The problem this site poses is one of mixed chemistry. On a mostly helical surface, leucines and valines lie among glutamates and arginines, so a binder has to cover greasy patches without burying unpaired charges. The target is a reverse transcriptase zinc-binding domain-containing protein from Armillaria, possibly just one domain of it.

Target sequence: MSSHILTVEVLRWRERYRKFVPRKWRLCRFCAVSVEDEVHALLFCMGHVDLVHRRDRFFADVTVIIPAFHDLRTSACTGLEQSSFLLRAPRLQYIVGKYVHDILGIFATVPVYVPPSALWEHCTDVDL

Starting design, a 64-residue minibinder: PKKEFIIDTMFILLRLFQRLIKYYEEELKKSGGSEKTKEIIKDLIRTYHFLKHIFRYFIEEEEQ

Predicted starting complex, target first:
């Protein structure tokens, strides 16, 4: 299999930095509290009203098709487990694809967060 | 921007599948081989390879 697809898949968020920044400092451009990864962007970020509104509609659409999703969201399930539910349901494929596309459009309106180098320049954590 | 967003969407989905497979593989180690967890991993791997196969054709077509 082509490994260049796997390598390129992190370019979207990292490409905008231009610097090597430890993962824990790659904070969300909207909330600046959590690391801006896929799960945060799609399921949890409250830092932009358009994200919250679009997510609420997405959750409503999903719940209409699969009512059990409401119970899943109120359970102890992690964001990864919620993502697994959404990605494994064939009836949701178009809704999920459209949702991811719309969320990326909202994120594209604001530049990535750039932390002050003084916060991490002596950090020994190199988790990428 | 329309093709760029489709490519970005596909990369996000591929990364989610990779993270999920890794997550459930670690859960399988803890559980000692739960059959439910094995089925989840099997579904995720099958869907991931299907999506990656389609995505590779899309990227190769664009490179031409």
């Amino acid at each position: 299999m082509s490994s260049h697809i796997l390598t390129v898949e992190v370019l979207r968020w990292r490409e905008r930095y231009r610097k090597f920044v430890p993962r824990k400092w790659r904070l969300c451009r909207f909330c600046a509290v959590s690391v801006e990864d896929e799960v945060h962007a799609l399921l949890f970020c409250m830092g932009h009203v358009d994200l919250v509104h679009r997510r609420d509609r997405f959750f409503a659409d999903v719940t209409v098709i699969i009512p059990a999703f409401h119970d899943l969201r109120t359970s102890a399930c992690t964001g990864l487990e919620q993502s697994s539910f959404l990605l494994r349901a064939p009836r949701l494929q178009y809704i999920v694809g459209k949702y991811v596309h719309d969320i990326l459009g909202i994120f594209a309106t604001v530049p990535v967060y750039v932390p002050p180098s003084a916060l991490w320049e002596h950090c020994t954590d190199v988790d990428l | 921007p329309k093709k760029e967003f489709i490519i970005d969407t596909m990369f996000i989905l591929l990364r989610l599948f990779q993270r999920l497979i890794k997550y459930y593989e670690e859960e399988l180690k803890k559980s000692g081989g739960s059959e439910k967890t094995k089925e989840i991993i099997k579904d995720l791997i099958r869907t991931y390879h299907f999506l990656k196969h389609i995505f590779r054709y899309f990227i190769e077509e664009e490179e031409q």

Every structure and effect here comes from a prediction model's assessment of the interface, not from measurement. Mutations are always in the binder, and each variant is made from, and compared with, the best design so far.

## Variant 1: positions 12 and 44

Isoleucine 12 to arginine, in the first helix, is paired with leucine 44 to phenylalanine, in the second. The starting design has no reliable placement on the target, so neither old residue has known partners. The calculation disfavors the pair. Placement stays uncertain, leaving no contacts to explain why.

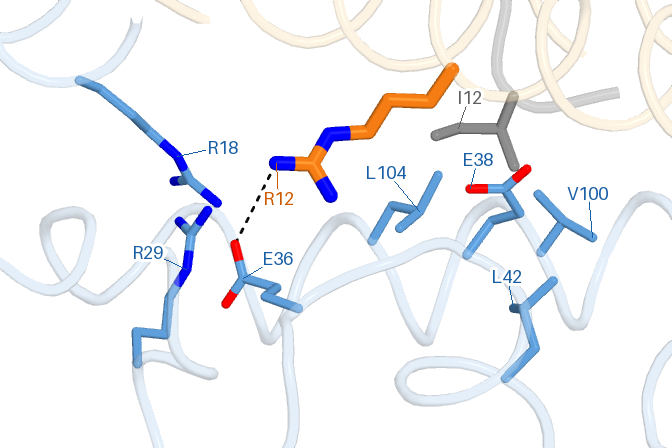
Isoleucine 12 to arginine, with the old side chain gray, the new one orange, and target residues including Glu38, Val100 and Leu104 blue. Here and below, any dashes link polar atoms that lie close in one sampled model; the text follows the consensus of the predictions, so the two can differ.

## Variant 2: positions 15 and 24

Arginine 15 to histidine comes with tyrosine 24 to aspartate, both in the still unplaced first helix. This variant is disfavored. It also lacks a dependable pose, and the two effects cannot be separated.

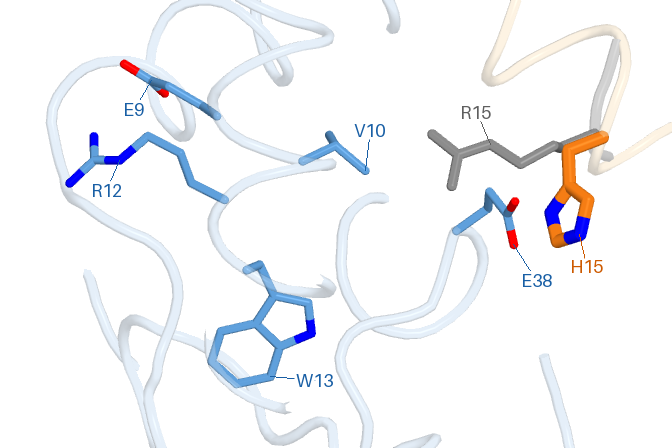
Arginine 15 to histidine, near the target's Glu9, Arg12 and Glu38.

## Variant 3: position 15

Arginine 15 to methionine removes a charge with no established partner. The calculation is indifferent, and the starting design stays. Met15 only grazes the target's Glu9 and Glu38, which offer a nonpolar side chain little.

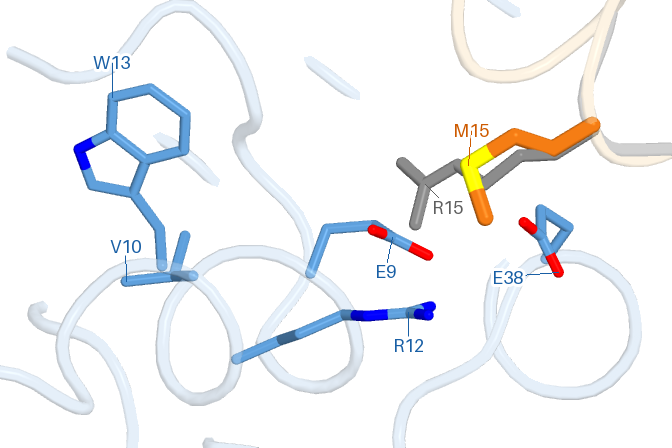
Arginine 15 to methionine, near the target's Glu9, Trp13 and Glu38.

## Variant 4: positions 24 and 56

Tyrosine 24 to serine and arginine 56 to asparagine shorten one side chain in each helix, neither with known contacts. Together they are disfavored by the calculation. No trustworthy pose emerges to suggest a cause.

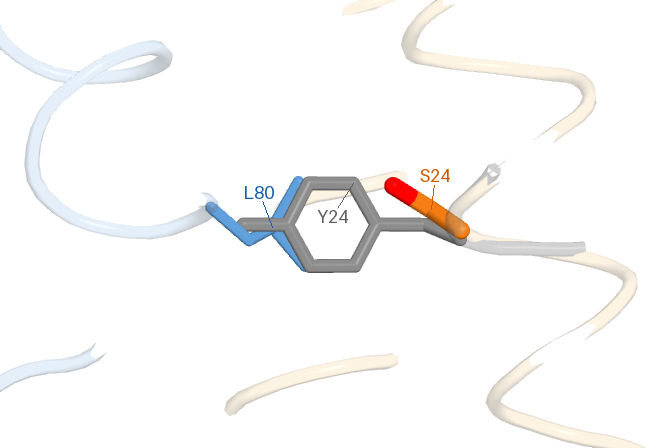
Tyrosine 24 to serine, with the old binder laid onto the new pose and the target's Leu80 drawn.

## Variant 5: positions 16 and 56

Leucine 16 to alanine, in the first helix, is combined with arginine 56 to asparagine, again with no contacts to go on. The calculation disfavors this variant, which remains unplaced. It shares Asn56 with the previous one, but that mutation is not tested alone and cannot take the blame.

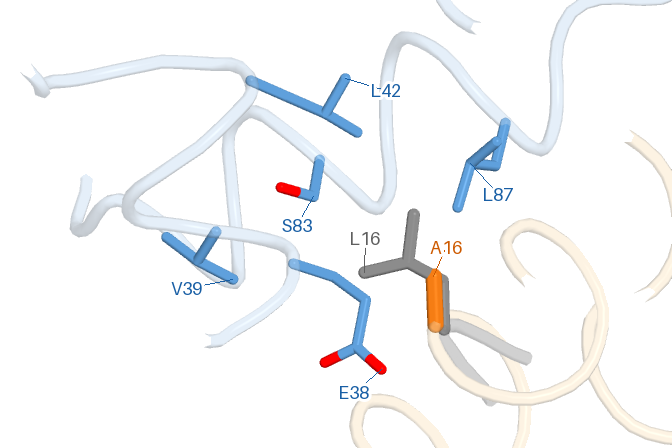
Leucine 16 to alanine, near the target's Val39, Leu42 and Leu87.

## Variant 6: position 12

Isoleucine 12 to valine trims one carbon from a residue with no defined partners. The calculation favors it, making this the best design so far. The binder now has a credible pose, with Val12 against the target's Glu38, Val100 and Leu104. The likely reason is fit: valine stays hydrophobic while perhaps letting the helix settle closer.

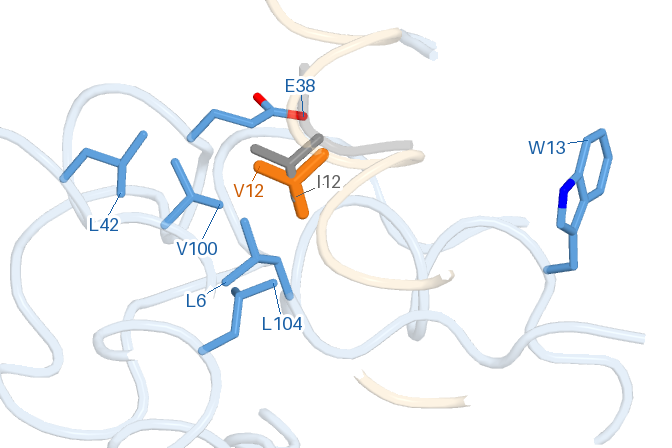
Isoleucine 12 to valine, among the target's Glu38, Val100 and Leu104.

## Variant 7: position 9

Threonine 9 to asparagine changes a first-helix residue resting against the target's Val100 and His101. This mutation is disfavored, and the pose becomes unreliable. Threonine's methyl group probably suits the neighboring valine better than a polar amide does.

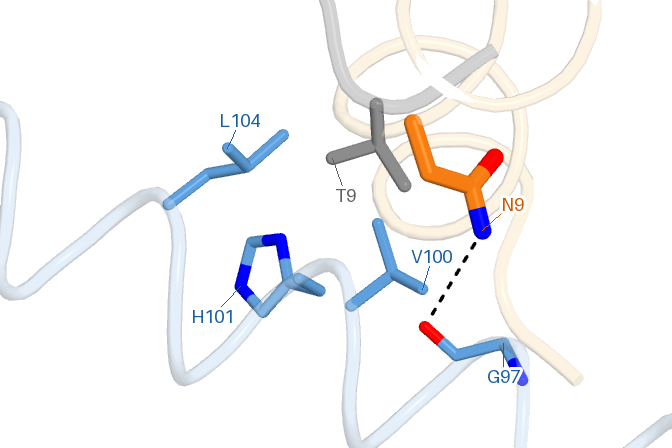
Threonine 9 to asparagine, beside the target's Val100, His101 and Leu104.

## Variant 8: positions 16 and 20

Leucine 16 to aspartate and leucine 20 to alanine alter successive turns of the first helix. Leu16 touches the target's Ser83 and Leu87, and Leu20 its Leu80, Ser83 and Ser84. The calculation strongly disfavors the pair, and the binder loses its defined position. Putting a charge against a leucine and removing nonpolar bulk next door could both contribute.

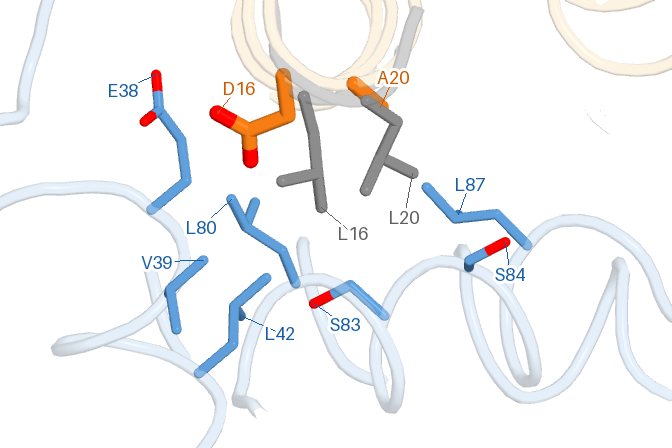
Leucine 16 to aspartate and leucine 20 to alanine, laid onto the earlier design's pose near the target's Leu80, Ser83 and Leu87.

## Variant 9: position 19

The mutation is arginine 19 to serine, in the first helix. Arg19 forms salt bridges with the target's Asp37 and Glu38 and leans on its Leu80, while lying near the like charge of its Arg23. Serine is disfavored by the calculation, and no dependable pose remains. Losing the salt bridges and long side chain apparently outweighs any relief from repulsion.

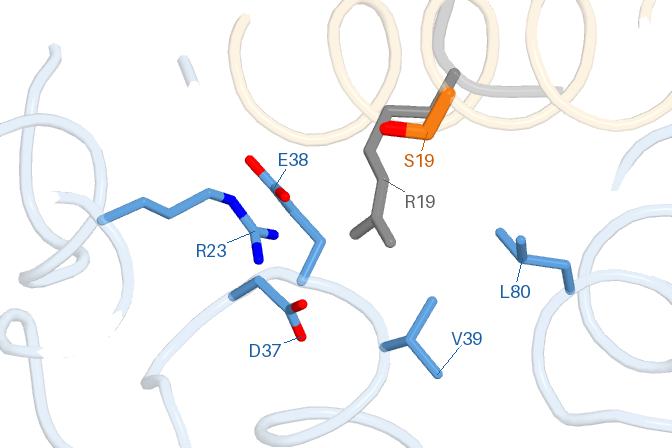
Arginine 19 to serine, near the target's Arg23, Asp37, Glu38 and Leu80.

## Variant 10: position 12

Valine 12 to proline replaces the residue nestled against the target's Glu38, Val100 and Leu104. The calculation disfavors it, and placement becomes uncertain. Proline lacks the backbone hydrogen needed for helical hydrogen bonding, so it may distort the contacting helix.

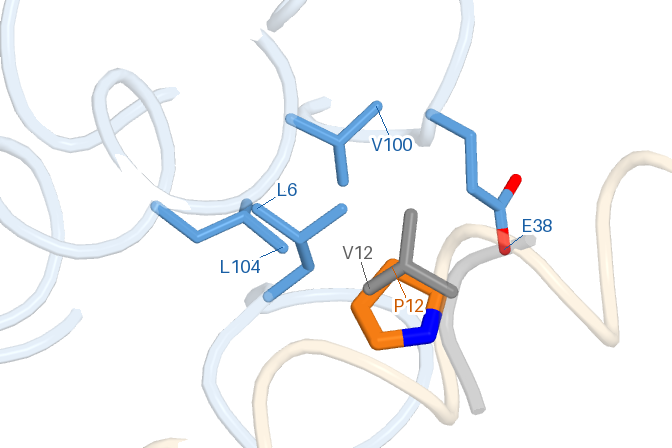
Valine 12 to proline, among the target's Leu6, Glu38, Val100 and Leu104.

## Variant 11: position 19

Arginine 19 to glutamine puts a neutral amide where arginine pairs with the target's Asp37 and Glu38 and touches its Leu80. This is disfavored. Gln19 hydrogen-bonds to the target's Glu38, but the salt bridges and leucine contact go, and the binder's Asp8 loses its packing against the target's Ser3. Taken with the serine result, this suggests that the position needs positive charge, reach, or both.

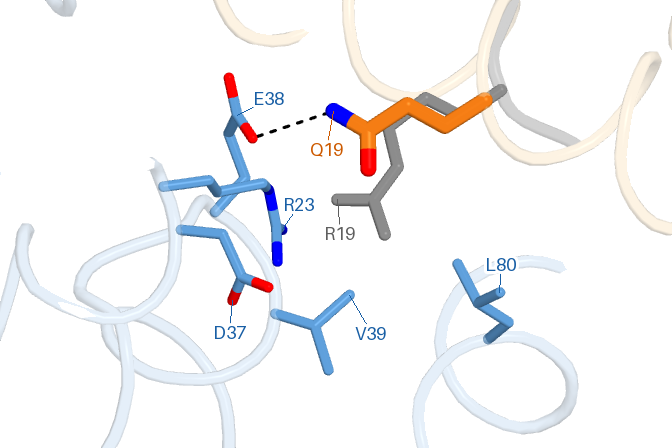
Arginine 19 to glutamine, near the target's Asp37, Glu38 and Leu80.

## Variant 12: position 8

Aspartate 8 to lysine reverses a charge early in the first helix, where Asp8 hydrogen-bonds to the target's Ser3 and touches both it and Ile5. Lysine is favored by the calculation and is carried forward with Val12.

Lys8 keeps both neighbors without the hydrogen bond. The binder's Thr9 picks up the target's Leu104, while its Val12 slips from the target's Glu38 and Val100. These mixed changes give no clear explanation, though lysine's longer hydrocarbon stem may suit the isoleucine.

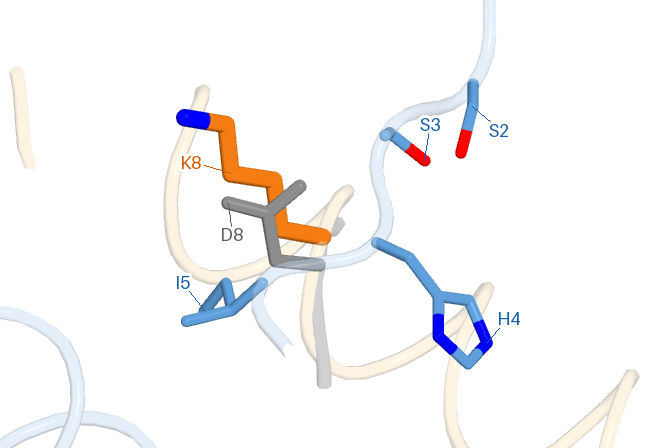
Aspartate 8 to lysine, beside the target's Ser3, His4 and Ile5.

## Variant 13: positions 5 and 16

Phenylalanine 5 to methionine accompanies leucine 16 to methionine. In the current pose Phe5 meets the target's Ile5, His101, Leu104 and Gly105, and Leu16 its Glu38 and Leu87. The calculation favors the pair, and both join the best design so far.

Met5 retains only the target's Ile5 and Leu104, while Met16 keeps its partners and adds the target's Leu42. The binder's Val12 regains the target's Val100, its Arg15 forms a salt bridge with the target's Glu38, and its Thr9 leaves the target's Leu104. Flexible methionines may fit these hydrophobic patches better, but neither can be credited separately.

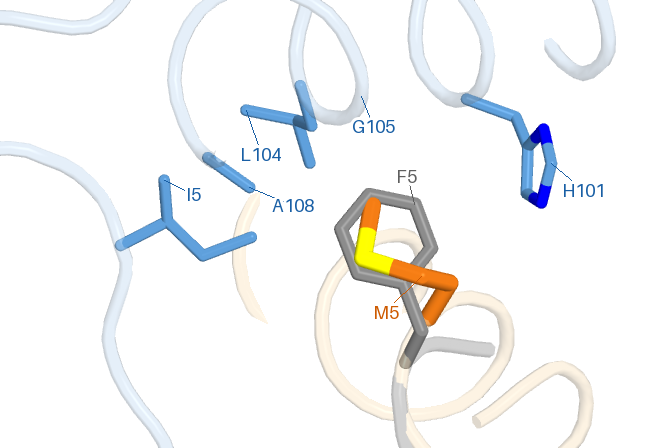
Phenylalanine 5 to methionine, near the target's Ile5, His101, Leu104 and Gly105.

## Variant 14: positions 47 and 55

Threonine 47 to asparagine and phenylalanine 55 to tyrosine change second-helix residues with no lasting target contact. This combination is favored by the calculation, and both mutations are kept.

Asn47 hydrogen-bonds to the backbone of the target's Leu87, while Tyr55 still has no steady partner. The binder's Phe11 gains the target's His4 and Glu9, and its Leu20 gains the target's Leu87. Meanwhile the binder's Arg15 loses its salt bridge to the target's Glu38, and its Tyr23 loses a hydrogen bond and packing with the target's Glu81. The new backbone bond plausibly anchors the second helix, although an indirect effect of Tyr55 cannot be excluded.

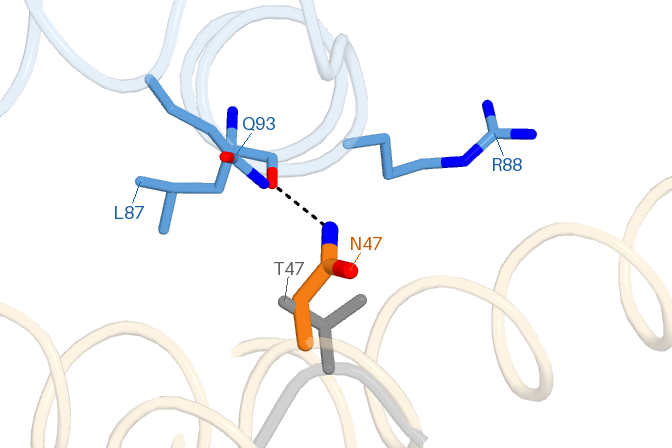
Threonine 47 to asparagine, near the target's Leu87, Arg88 and Gln93.

## Variant 15: positions 11 and 12

Phenylalanine 11 to lysine is made with valine 12 to leucine. Phe11 lies against the target's His4 and Glu9, and Val12 against its Glu38, Val100 and Leu104. The variant is heavily disfavored and cannot be placed reliably. Leucine may crowd a spot where valine already outperforms isoleucine, but losing the neighboring ring could matter as much.

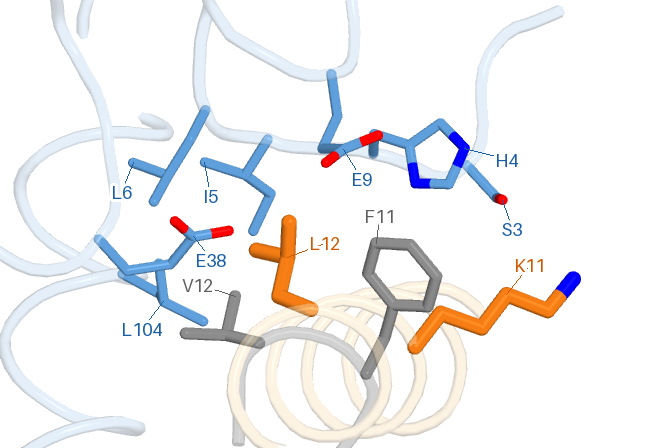
Valine 12 to leucine and phenylalanine 11 to lysine, laid onto the earlier design's pose near the target's His4, Glu9, Glu38 and Leu104.

## Variant 16: position 60

Glutamate 60 to lysine flips a charge late in the second helix, where the glutamate has no steady target partner. The calculation shows no real preference, so Glu60 stays. Lysine finds no partner either, which probably explains the result.

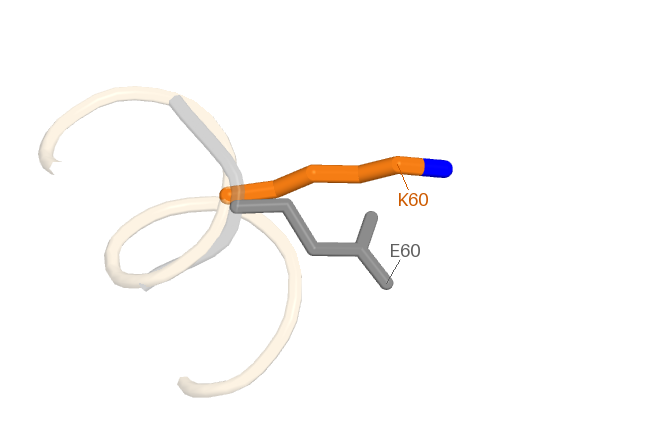
Glutamate 60 to lysine, with no target residue close enough to draw.

## Variant 17: position 4

Glutamate 4 to arginine reverses a charge at the start of the first helix, at a residue without persistent target contacts. The outcome is essentially unchanged, and Glu4 is retained. Arg4 is equally unengaged, so charge here seems to matter little.

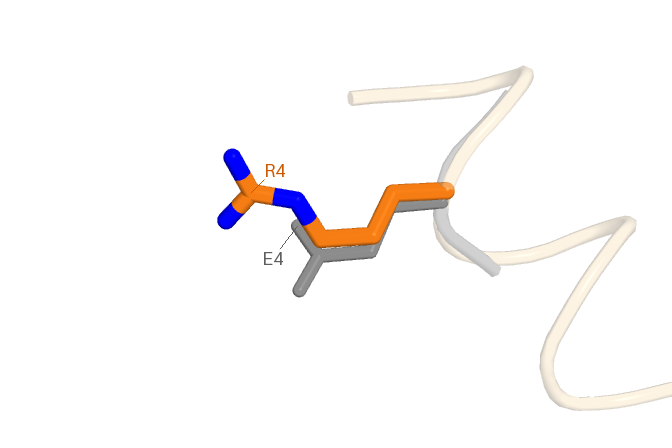
Glutamate 4 to arginine, with no target residue near enough to show.

## Variant 18: positions 11 and 44

Phenylalanine 11 to threonine is paired with leucine 44 to threonine. Phe11 covers the target's His4 and Glu9, and Leu44 lies along its Arg88. The calculation disfavors this by a wide margin.

Thr11 merely brushes the target's Ser3 and His4, and Thr44 hardly reaches its Arg88. The binder's Leu13, Asp43 and Asn47 lose their packing or hydrogen bonding with the target's Val100, Arg88 and Leu87, respectively. New hydrogen bonds from the binder's Tyr23 and Tyr24 to the target's Glu81 and Ser84 do not compensate. Shrinking both side chains probably loosens both helices' hold, in unknown proportions.

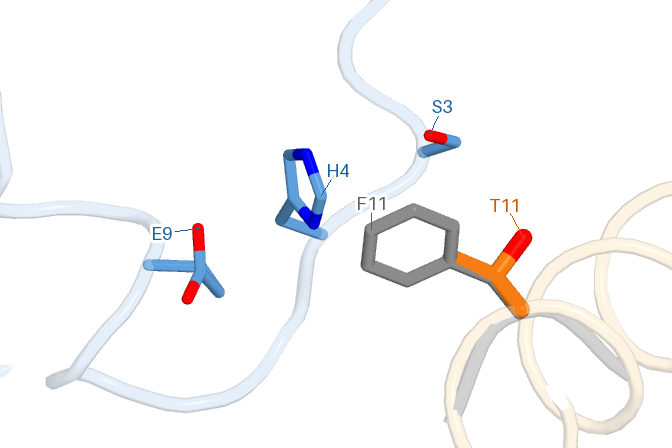
Phenylalanine 11 to threonine, near the target's Ser3, His4 and Glu9.

## What this target wants

The overall best is variant 14, which carries Met5, Lys8, Val12, Met16, Asn47 and Tyr55. The calculation favors it strongly over the starting design, and its predicted interface is confident.

Final sequence: PKKEMIIKTMFVLLRMFQRLIKYYEEELKKSGGSEKTKEIIKDLIRNYHFLKHIYRYFIEEEEQ

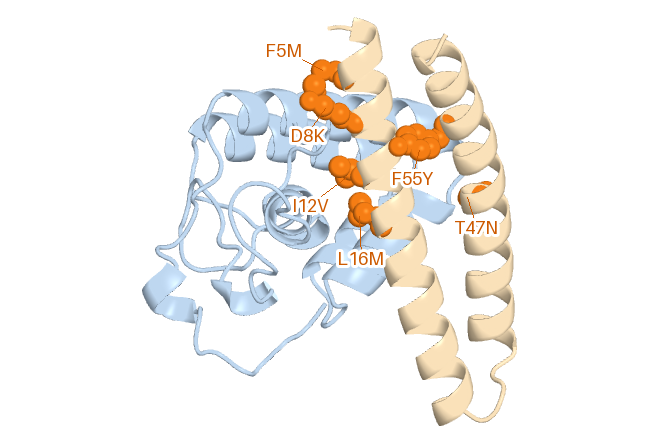
The whole final complex, with the target pale blue, the binder pale orange, and side chains that differ from the start as orange spheres.

The predictions favor a largely hydrophobic face on the binder's first helix. Met5, Thr9, Val12 and Leu13 cover the target's Ile5, Val100 and Leu104. Further along, the binder's Met16, Phe17, Leu20, Tyr23 and Tyr24 spread over the target's Leu42, Leu80, Ser83, Ser84 and Leu87. Single mutations support compact valine at binder position 12 and threonine over asparagine at 9. The case for methionine at 5 and 16, and a ring at 11, rests on paired mutations.

Around that face, the predictions favor lysine over aspartate at binder position 8 and arginine at 19, which pairs with the target's Asp37. The binder's Arg15 pairs with the target's Glu9, though methionine does about as well there in the starting design. On the second helix, Ile40, Asp43 and Leu44 gather around the target's Arg88, with Asp43 forming a salt bridge, while Asn47 reaches the backbone of the target's Leu87.

What the predictions argue against is proline at binder position 12, shorter neutral residues at 19 and, on paired evidence, larger residues at 12 or small or charged replacements for the bulky nonpolar side chains at 11, 16, 20 and 44. Reversing the charge at 4 or 60, away from the interface, brings no predicted gain.